Side-chain swaps in a minibinder against a Sphingomonas N-acetyltransferase

The target is an N-acetyltransferase from Sphingomonas, possibly one domain of the full protein. The site lies toward the C-terminal end of the sequence, where a helix leads into exposed strands.

Target sequence: MTAIAPSIVTQRLVLRAHRVEDHPACAALWGNNEVTRFIGGVPKSSQEAWFRILQYTGSWQLIGYGLWAICDRESGILIGEGGFSDFRRGIVALEGAPEIGWAFAQQAWGSGIASEAVSAMVAWVDVNLIASETRCLISDGNAASVKVATRNGYVACADLPDEARVFRRLRQAH

Starting binder, 82 residues: DKKEELLEEFEELAEEFLEKLENDEDLDEVYDEFVDEASDIFEEMDENGFSKSELSEVQKEYREINDEFDEKLDELERERER

Predicted structure:
């Protein structure tokens, strides 16, 4: 029944639906090769960032979950994005569960921002989706993202070719 | 029996980890070992007939232990800044 991403407010963040006006900030985020180092390894074009915004909006509309724009609570500046997807990657270890993911601008790194956002996202899914678990795919060399995942309750459940692992988190009753 | 054995194994791992957090040890290495061993135990639980509800209760405890680790890291960082 959720047609758009609901707003979530945390200590330092606002998670909200993407807007047309987010395109320049998302393009800056995805055009930074340090951000994409472990997400395909190649910066995304401005057009690809635009298509991602349309994809997230469509995901919320069609399947009831998607990614949030993640903004600094005080300034309102978009500093990342994250949430749940059905990417249909053709990877058996990911089938049947919403896939969590996130990406943050470099100025947000090392401050607990990613973990704060993921904590809000997993709390949301426990209450709002029937899915028994969620999963994520993280490259082995991305130690920072592995720690964000494990600190939020994800555990490794499958090794993949190409030095990546699938993690899972079971739905928590509240 | 195997379910009780695995639950006891997880609790012993958790107790050992929390004790190491209070000792003068390399916390990054201690944490990495904890995560790896916990993942192995969860895999064994899955293979030995734990229901999703049973696994979810253990994962709740796992999350609480991770919250304690994060608090310990924050505490140590504040002390180093003095």
């Amino acid at each position: 029944m959720t047609a758009i991403a609901p707003s979530i407010v945390t200590q330092r963040l606002v998670l909200r639906a993407h807007r047309v006006e987010d395109h320049p900030a998302c393009a800056a985020l995805w055009g930074n090769n340090e951000v994409t180092r472990f997400i395909g390894g190649v910066p995304k074009s401005s057009q690809e960032a635009w298509f991602r915004i349309l994809q997230y909006t469509g995901s919320w509309q069609l399947i009831g979950y998607g990614l949030w724009a993640i903004c600094d609570r005080e300034s309102g500046i978009l500093i990342g994005e994250g949430g749940f997807s059905d990417f249909r990657r053709g990877i058996v270890a990911l089938e049947g569960a919403p896939e969590i993911g996130w990406a943050f601008a470099q100025q947000a790194w090392g401050s607990g921002i990613a973990s704060e956002a993921v904590s809000a996202m997993v709390a949301w899914v426990d209450v709002n989706l029937i899915a028994s678990e969620t999963r994520c795919l993280i490259s082995d060399g991305n130690a920072a993202s592995v720690k964000v995942a494990t600190r939020n309750g994800y555990v490794a459940c499958a090794d993949l070719p190409d030095e990546a692992r699938v993690f899972r988190r079971l739905r928590q009753a509240h | 029996d195997k379910k009780e054995e695995l639950l006891e194994e997880f609790e012993e791992l958790a107790e050992e980890f929390l004790e190491k957090l209070e000792n003068d040890e390399d916390l990054d290495e201690v944490y990495d070992e904890f995560v790896d061993e916990a993942s192995d135990i969860f895999e064994e639980m899955d293979e030995n007939g734990f229901s999703k509800s049973e696994l979810s209760e253990v994962q709740k405890e796992y999350r609480e232990i991770n919250d304690e680790f994060d608090e310990k890291l924050d505490e140590l960082e504040r002390e180093r800044e003095r």

Nothing here is measured: every structure and every effect on binding is a computed prediction.

At the start, binder helices 2 and 3 cover the site. Binder Tyr31, Val35, Asn66, Phe69 and Asp70 meet the target helix at Thr150 and Arg151, while binder Phe42, Tyr62, Leu55 and Gln59 rest on the strands at Val155 and Leu170. Each candidate is made from and compared with the reference, meaning the best design so far.

Candidate 1 is p.Asp28His/p.Asp32Leu, and computed binding goes down sharply. In the reference, binder Asp28 forms a salt bridge with target Lys147, and Asp32 grazes the same lysine. Removing both negative charges may leave that positive charge without a partner. The variant has no reliable placement, so its contacts are unknown, and the starting design remains the reference.

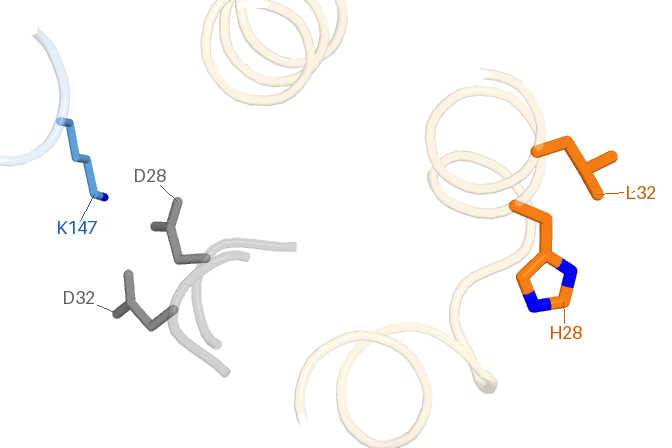
The p.Asp28His/p.Asp32Leu swaps are overlaid on the reference pose, with old side chains gray, new ones orange and target Lys147 blue. In every panel, a dashed line is a polar contact in that particular model; the text goes by what most predictions agree on, which may be fewer bonds.

With p.Ser39Tyr/p.Leu73Asp, computed binding falls a long way. Binder Ser39 hydrogen-bonds to the backbone of target Ala156, and binder Leu73 lies just within reach of target Arg151. A tyrosine ring may be too large so close to the strand, but the new complex is too uncertain to show this, and the aspartate could also contribute. Neither swap is kept.

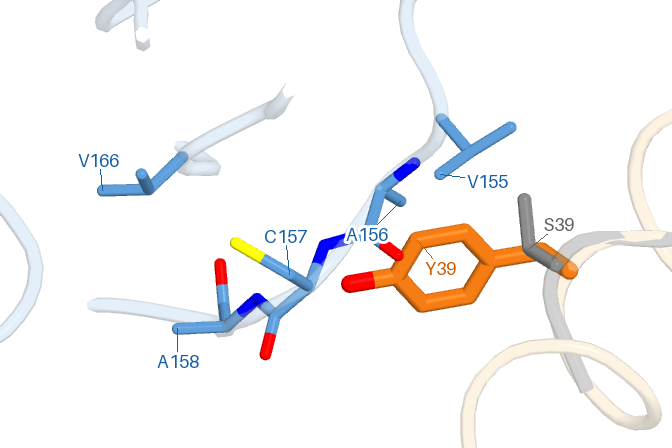
The p.Ser39Tyr swap is overlaid on the reference pose beside target Val155 to Ala158.

The single swap p.Asn66Glu sends computed binding far down and is dropped. Binder Asn66 lies against target Arg151. Glutamate might seem a natural partner for arginine, yet no dependable complex emerges. The position may need a short, neutral amide more than an opposite charge.

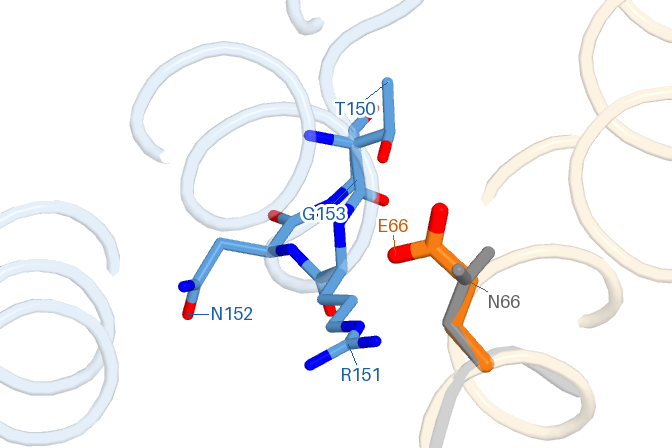
The p.Asn66Glu swap is overlaid on the reference pose near target Thr150 to Gly153.

Candidate 4 carries p.Asp46Trp/p.Asp67Tyr, and computed binding drops steeply. Binder Asp46 pairs with target Arg168, whereas binder Asp67 has no lasting contact. Trading a salt bridge for a bulky indole is the likelier cause, although the swaps are not separated and the new rings cannot be placed with confidence. The reference stands.

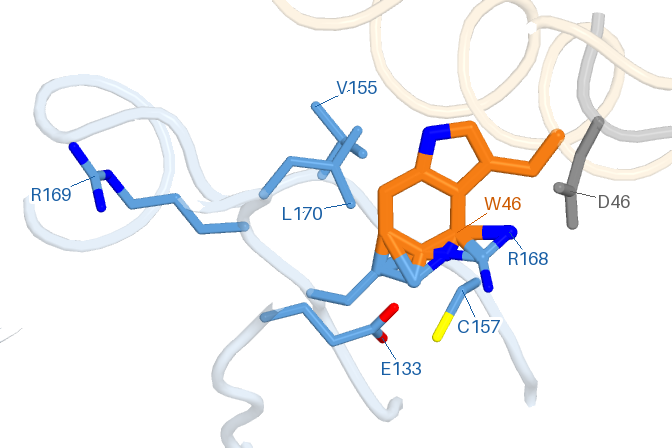
The p.Asp46Trp swap is shown with target residues including Cys157, Arg168 and Leu170.

For p.Lys52Tyr, computed binding goes down. Binder Lys52 forms a salt bridge with target Glu133. Tyrosine instead leans on target Ser132 and Leu170 and hydrogen-bonds to the Ser132 backbone, while binder Arg63 loses its hydrogen bond to target Asn152. Accommodating the long, rigid ring may disturb helix 3 farther along. Despite its new contacts, the swap is set aside.

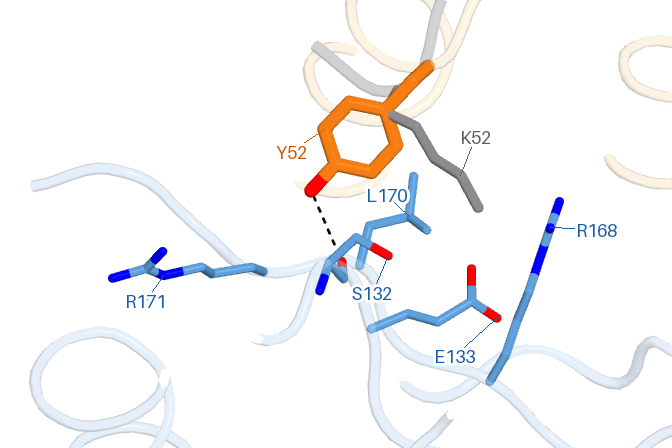
The p.Lys52Tyr swap is shown near target Ser132, Glu133 and Leu170.

Candidate 6, p.Tyr62Asn, takes computed binding down by a wide margin. The ring of binder Tyr62 covers target Gly153 and Val155, a surface suited to a broad, flat side chain. Asparagine is probably too small and polar to replace it. The variant finds no convincing position on the target and is discarded.

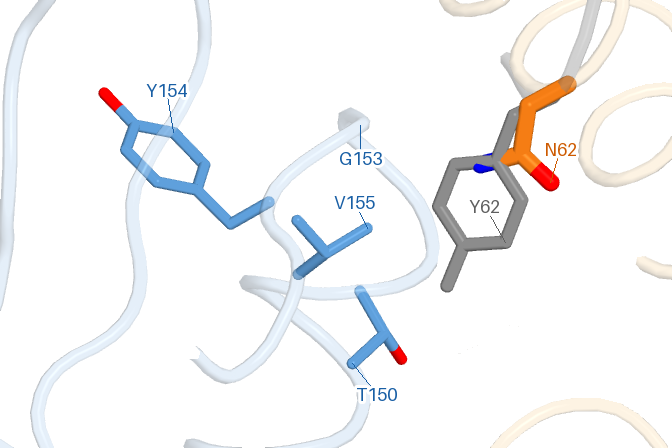
The p.Tyr62Asn swap is overlaid on the reference pose with target Thr150, Gly153, Tyr154 and Val155.

With p.Glu43Leu/p.Asp46Glu, computed binding goes up. Binder Glu43 has no steady partner, but leucine lies along target Ala156, Cys157 and Ala158. Binder Glu46, a methylene longer than aspartate, keeps the salt bridge to target Arg168 and also reaches Cys157. Better coverage of this nonpolar stretch plausibly explains the pair's gain. Elsewhere, binder Asp32 takes over from Asp28 at target Lys147, binder Tyr31 settles against target Arg151, and binder Leu55 leaves target Leu170. This candidate becomes the reference.

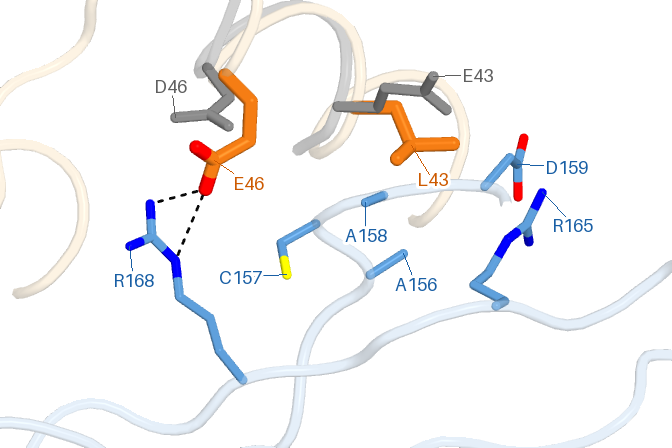
The p.Glu43Leu/p.Asp46Glu swaps appear near target Ala156 to Asp159 and Arg168, with the old binder overlaid on the new pose.

Candidate 8 combines p.Leu43Val/p.Tyr62Met/p.Leu73Met, and computed binding goes down heavily. Valine has less reach than binder Leu43 toward the target strand, and methionine lacks the ring that binder Tyr62 now sets against target Thr150 and Val155. Either loss could matter, as could the change at peripheral Leu73. The modelled complex is unreliable, and the reference is unchanged.

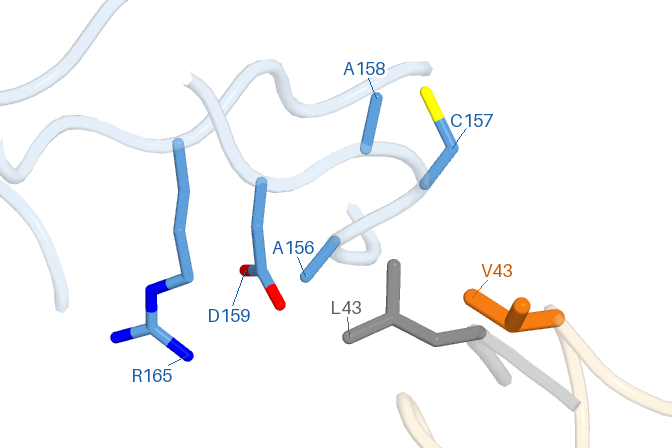
The p.Leu43Val swap is shown with target Ala156 to Asp159 and Arg165.

The pair p.Asn66Leu/p.Leu73Phe brings a large fall in computed binding. Both binder positions face target Arg151, Asn66 closely and Leu73 marginally. Extra nonpolar bulk may crowd the arginine or deprive it of polar surroundings, though there is no trustworthy pose to check. Both swaps are left behind.

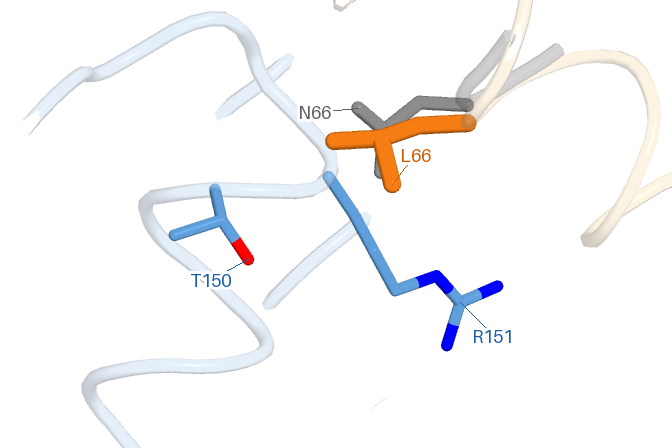
The p.Asn66Leu swap is overlaid on the reference pose beside target Thr150 and Arg151.

Candidate 10 is p.Phe42Pro/p.Leu43Tyr/p.Leu73Val, for which computed binding goes far down. Binder Phe42 covers target Val155, and Leu43 covers the strand just beyond. Proline removes the ring and a backbone hydrogen-bond donor within helix 2, making it a strong suspect. Its effect cannot be separated from those of the tyrosine and valine, and the new contacts are unresolved. Nothing carries forward.

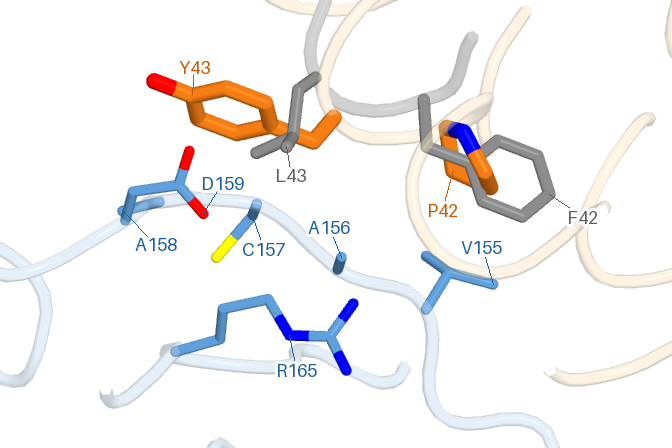
The p.Phe42Pro/p.Leu43Tyr swaps are shown with target Val155 to Asp159 and Arg165.

Under p.Ser39Thr/p.Glu46Asp/p.Phe69Leu, computed binding declines sharply. Binder Ser39 only skims target Ala156 and Arg165 in this reference, and threonine makes fuller contact with Arg165. However, the shorter Asp46 scarcely reaches target Cys157 and Arg168, losing the salt bridge, and Leu69 retains little of the phenylalanine's contact with target Arg151. Lost reach seems to outweigh the gain, conservative as each swap looks. The reference holds.

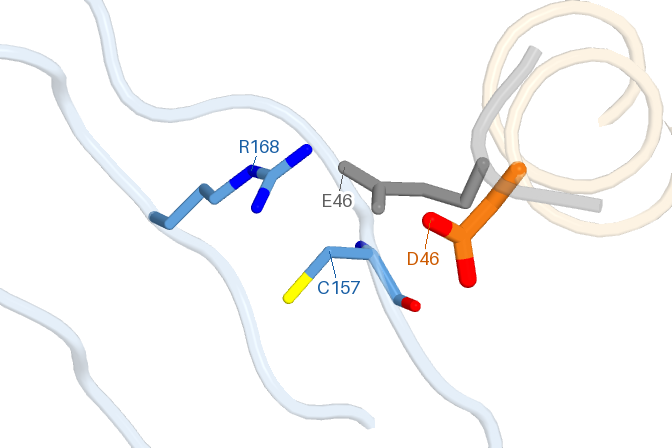
The p.Glu46Asp swap is shown with target Cys157 and Arg168.

Candidate 12 is p.Lys52Leu, and computed binding goes up. Binder Lys52 gives up a hydrogen bond to target Ser132 and its salt bridge with Glu133, and leucine only brushes target Arg168 and Leu170. These local contacts do not explain the gain. Binder Glu46 does now nestle against Arg168, so a compact nonpolar neighbour may let this region settle in a way that lysine and tyrosine do not. Leu52 joins the reference.

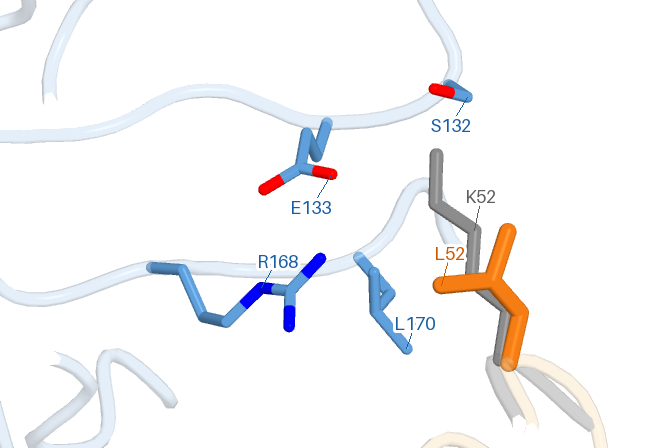
The p.Lys52Leu swap is shown with target Ser132, Glu133, Arg168 and Leu170.

With p.Leu43Phe/p.Leu52Phe/p.Tyr62Trp, computed binding drops a great deal. Binder Leu43 and Tyr62 already fit against the target around Cys157 and Val155, and Leu52 sits near target Leu170. Enlarging all three may hold the helices off the surface, but the prediction is too uncertain to locate a clash. The candidate is dropped.

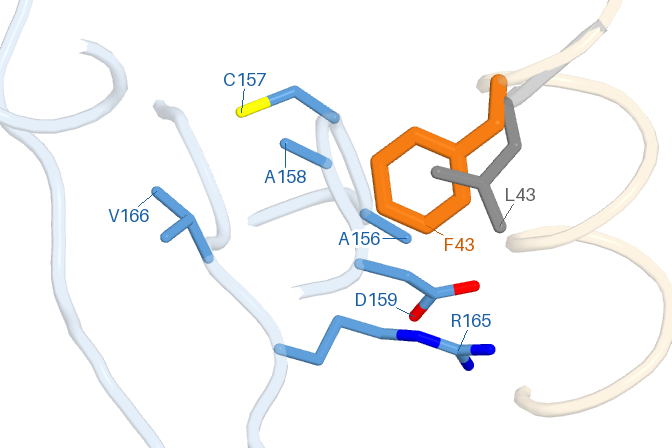
The p.Leu43Phe swap is overlaid on the reference pose near target Ala156 to Asp159.

The combination p.Glu47Ala/p.Gln59His/p.Asp70Val moves computed binding up. Binder position 47 has no steady contact before or after. Binder His59 keeps the glutamine's contact with target Val155 and Leu170 and adds Arg168, but loses the hydrogen bond to the Leu170 backbone. Binder Val70 rests against target Arg151 where aspartate made a salt bridge. Binder Leu52 also closes on Leu170, while Tyr31 loses its hydrogen bond to target Thr150 and Asn66 eases off Arg151. Closer packing may outweigh the lost polar bonds, though no single swap can be credited. All three enter the reference.

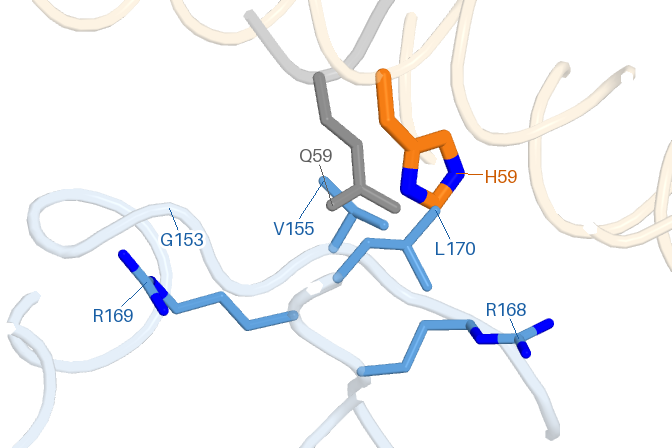
The p.Gln59His swap is shown with target Gly153, Val155 and Arg168 to Leu170.

Candidate 15 carries p.Leu43Arg/p.Arg63Val, and computed binding rises. Binder Arg43 keeps the leucine's contact with target Cys157, gives up the flanking alanines and forms a salt bridge with target Asp159. Binder Val63 still touches target Gln172 but removes a positive charge near target Arg169. Both swaps plausibly improve the charge match. Binder Tyr31 and Ser39 regain their hydrogen bonds and His59 gains one to the backbone of target Gly153, although Glu46 and His59 lose some packing. This is the new reference.

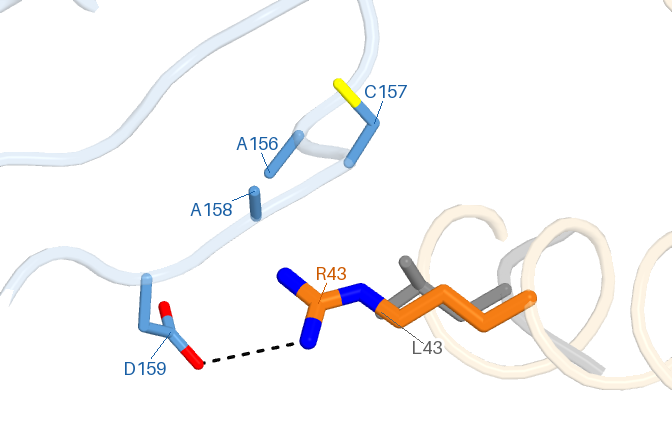
The p.Leu43Arg swap appears beside target Ala156 to Asp159, with the old binder overlaid on the new pose.

For p.Glu37Gln/p.Asn66Lys, computed binding goes down steeply. Binder Glu37 has no consistent target contact, while Asn66 again lies against target Arg151 in this reference. Lysine would put a longer, positive side chain beside the arginine, a likely penalty, although the variant's placement is uncertain. Neither swap is retained.

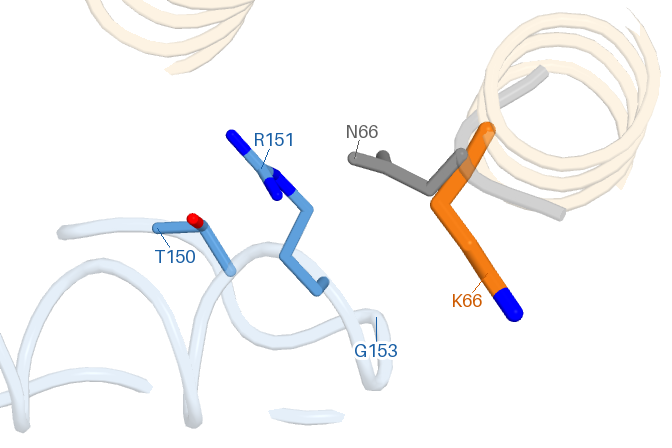
The p.Asn66Lys swap is shown with target Thr150, Arg151 and Gly153.

Candidate 17, p.Asn66Lys/p.Leu73Ile, lowers computed binding greatly. Binder Leu73 only grazes target Arg151, so replacing the closer Asn66 is the more probable cause. No credible pose confirms this, but glutamate, leucine and lysine at 66 all accompany large losses, which suggests that fit matters beyond charge. The reference stays.

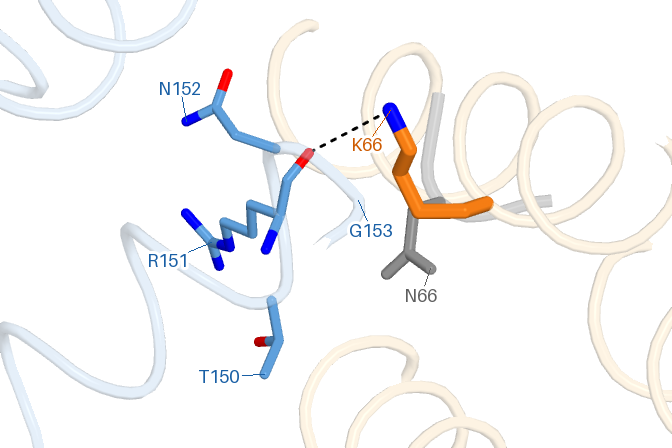
The p.Asn66Lys swap is overlaid on the reference pose near target Thr150 to Gly153.

The best design overall is candidate 15, which differs from the start by p.Glu43Arg/p.Asp46Glu/p.Glu47Ala/p.Lys52Leu/p.Gln59His/p.Arg63Val/p.Asp70Val. Its computed binding is far above that of the start, and its interface is predicted with confidence.

Final sequence: DKKEELLEEFEELAEEFLEKLENDEDLDEVYDEFVDEASDIFREMEANGFSLSELSEVHKEYVEINDEFVEKLDELERERER

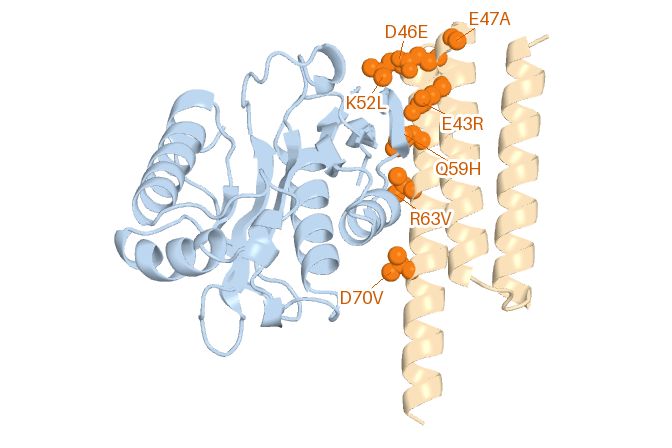
The whole final complex shows the target in pale blue and the binder in pale orange, with side chains that differ from the start as orange spheres.

Along the target strands, the predictions favor nonpolar coverage bordered by matched charges. Binder Phe42 and Tyr62 supply aromatic rings over target Val155, and a small Ser39 bonds to the Ala156 backbone. Binder Arg43 and Glu46 have the length and charge to reach target Asp159 and Arg168, respectively. Around target Leu170 and Gln172, the favored binder residues are Leu52, His59 and an uncharged Val63. Only Leu52 shows a gain on its own; the other retained swaps are supported in groups.

At the target helix, the predictions favor keeping binder Tyr31 and Val35 on Thr150, with binder Asn66 and Val70 against Arg151. They argue most directly against glutamate at binder position 66, asparagine at 62 and tyrosine at 52. Combined swaps also count against other replacements at 62 and 66, aromatic bulk at 39, 43 or 46, proline in helix 2, and removing both acids near target Lys147.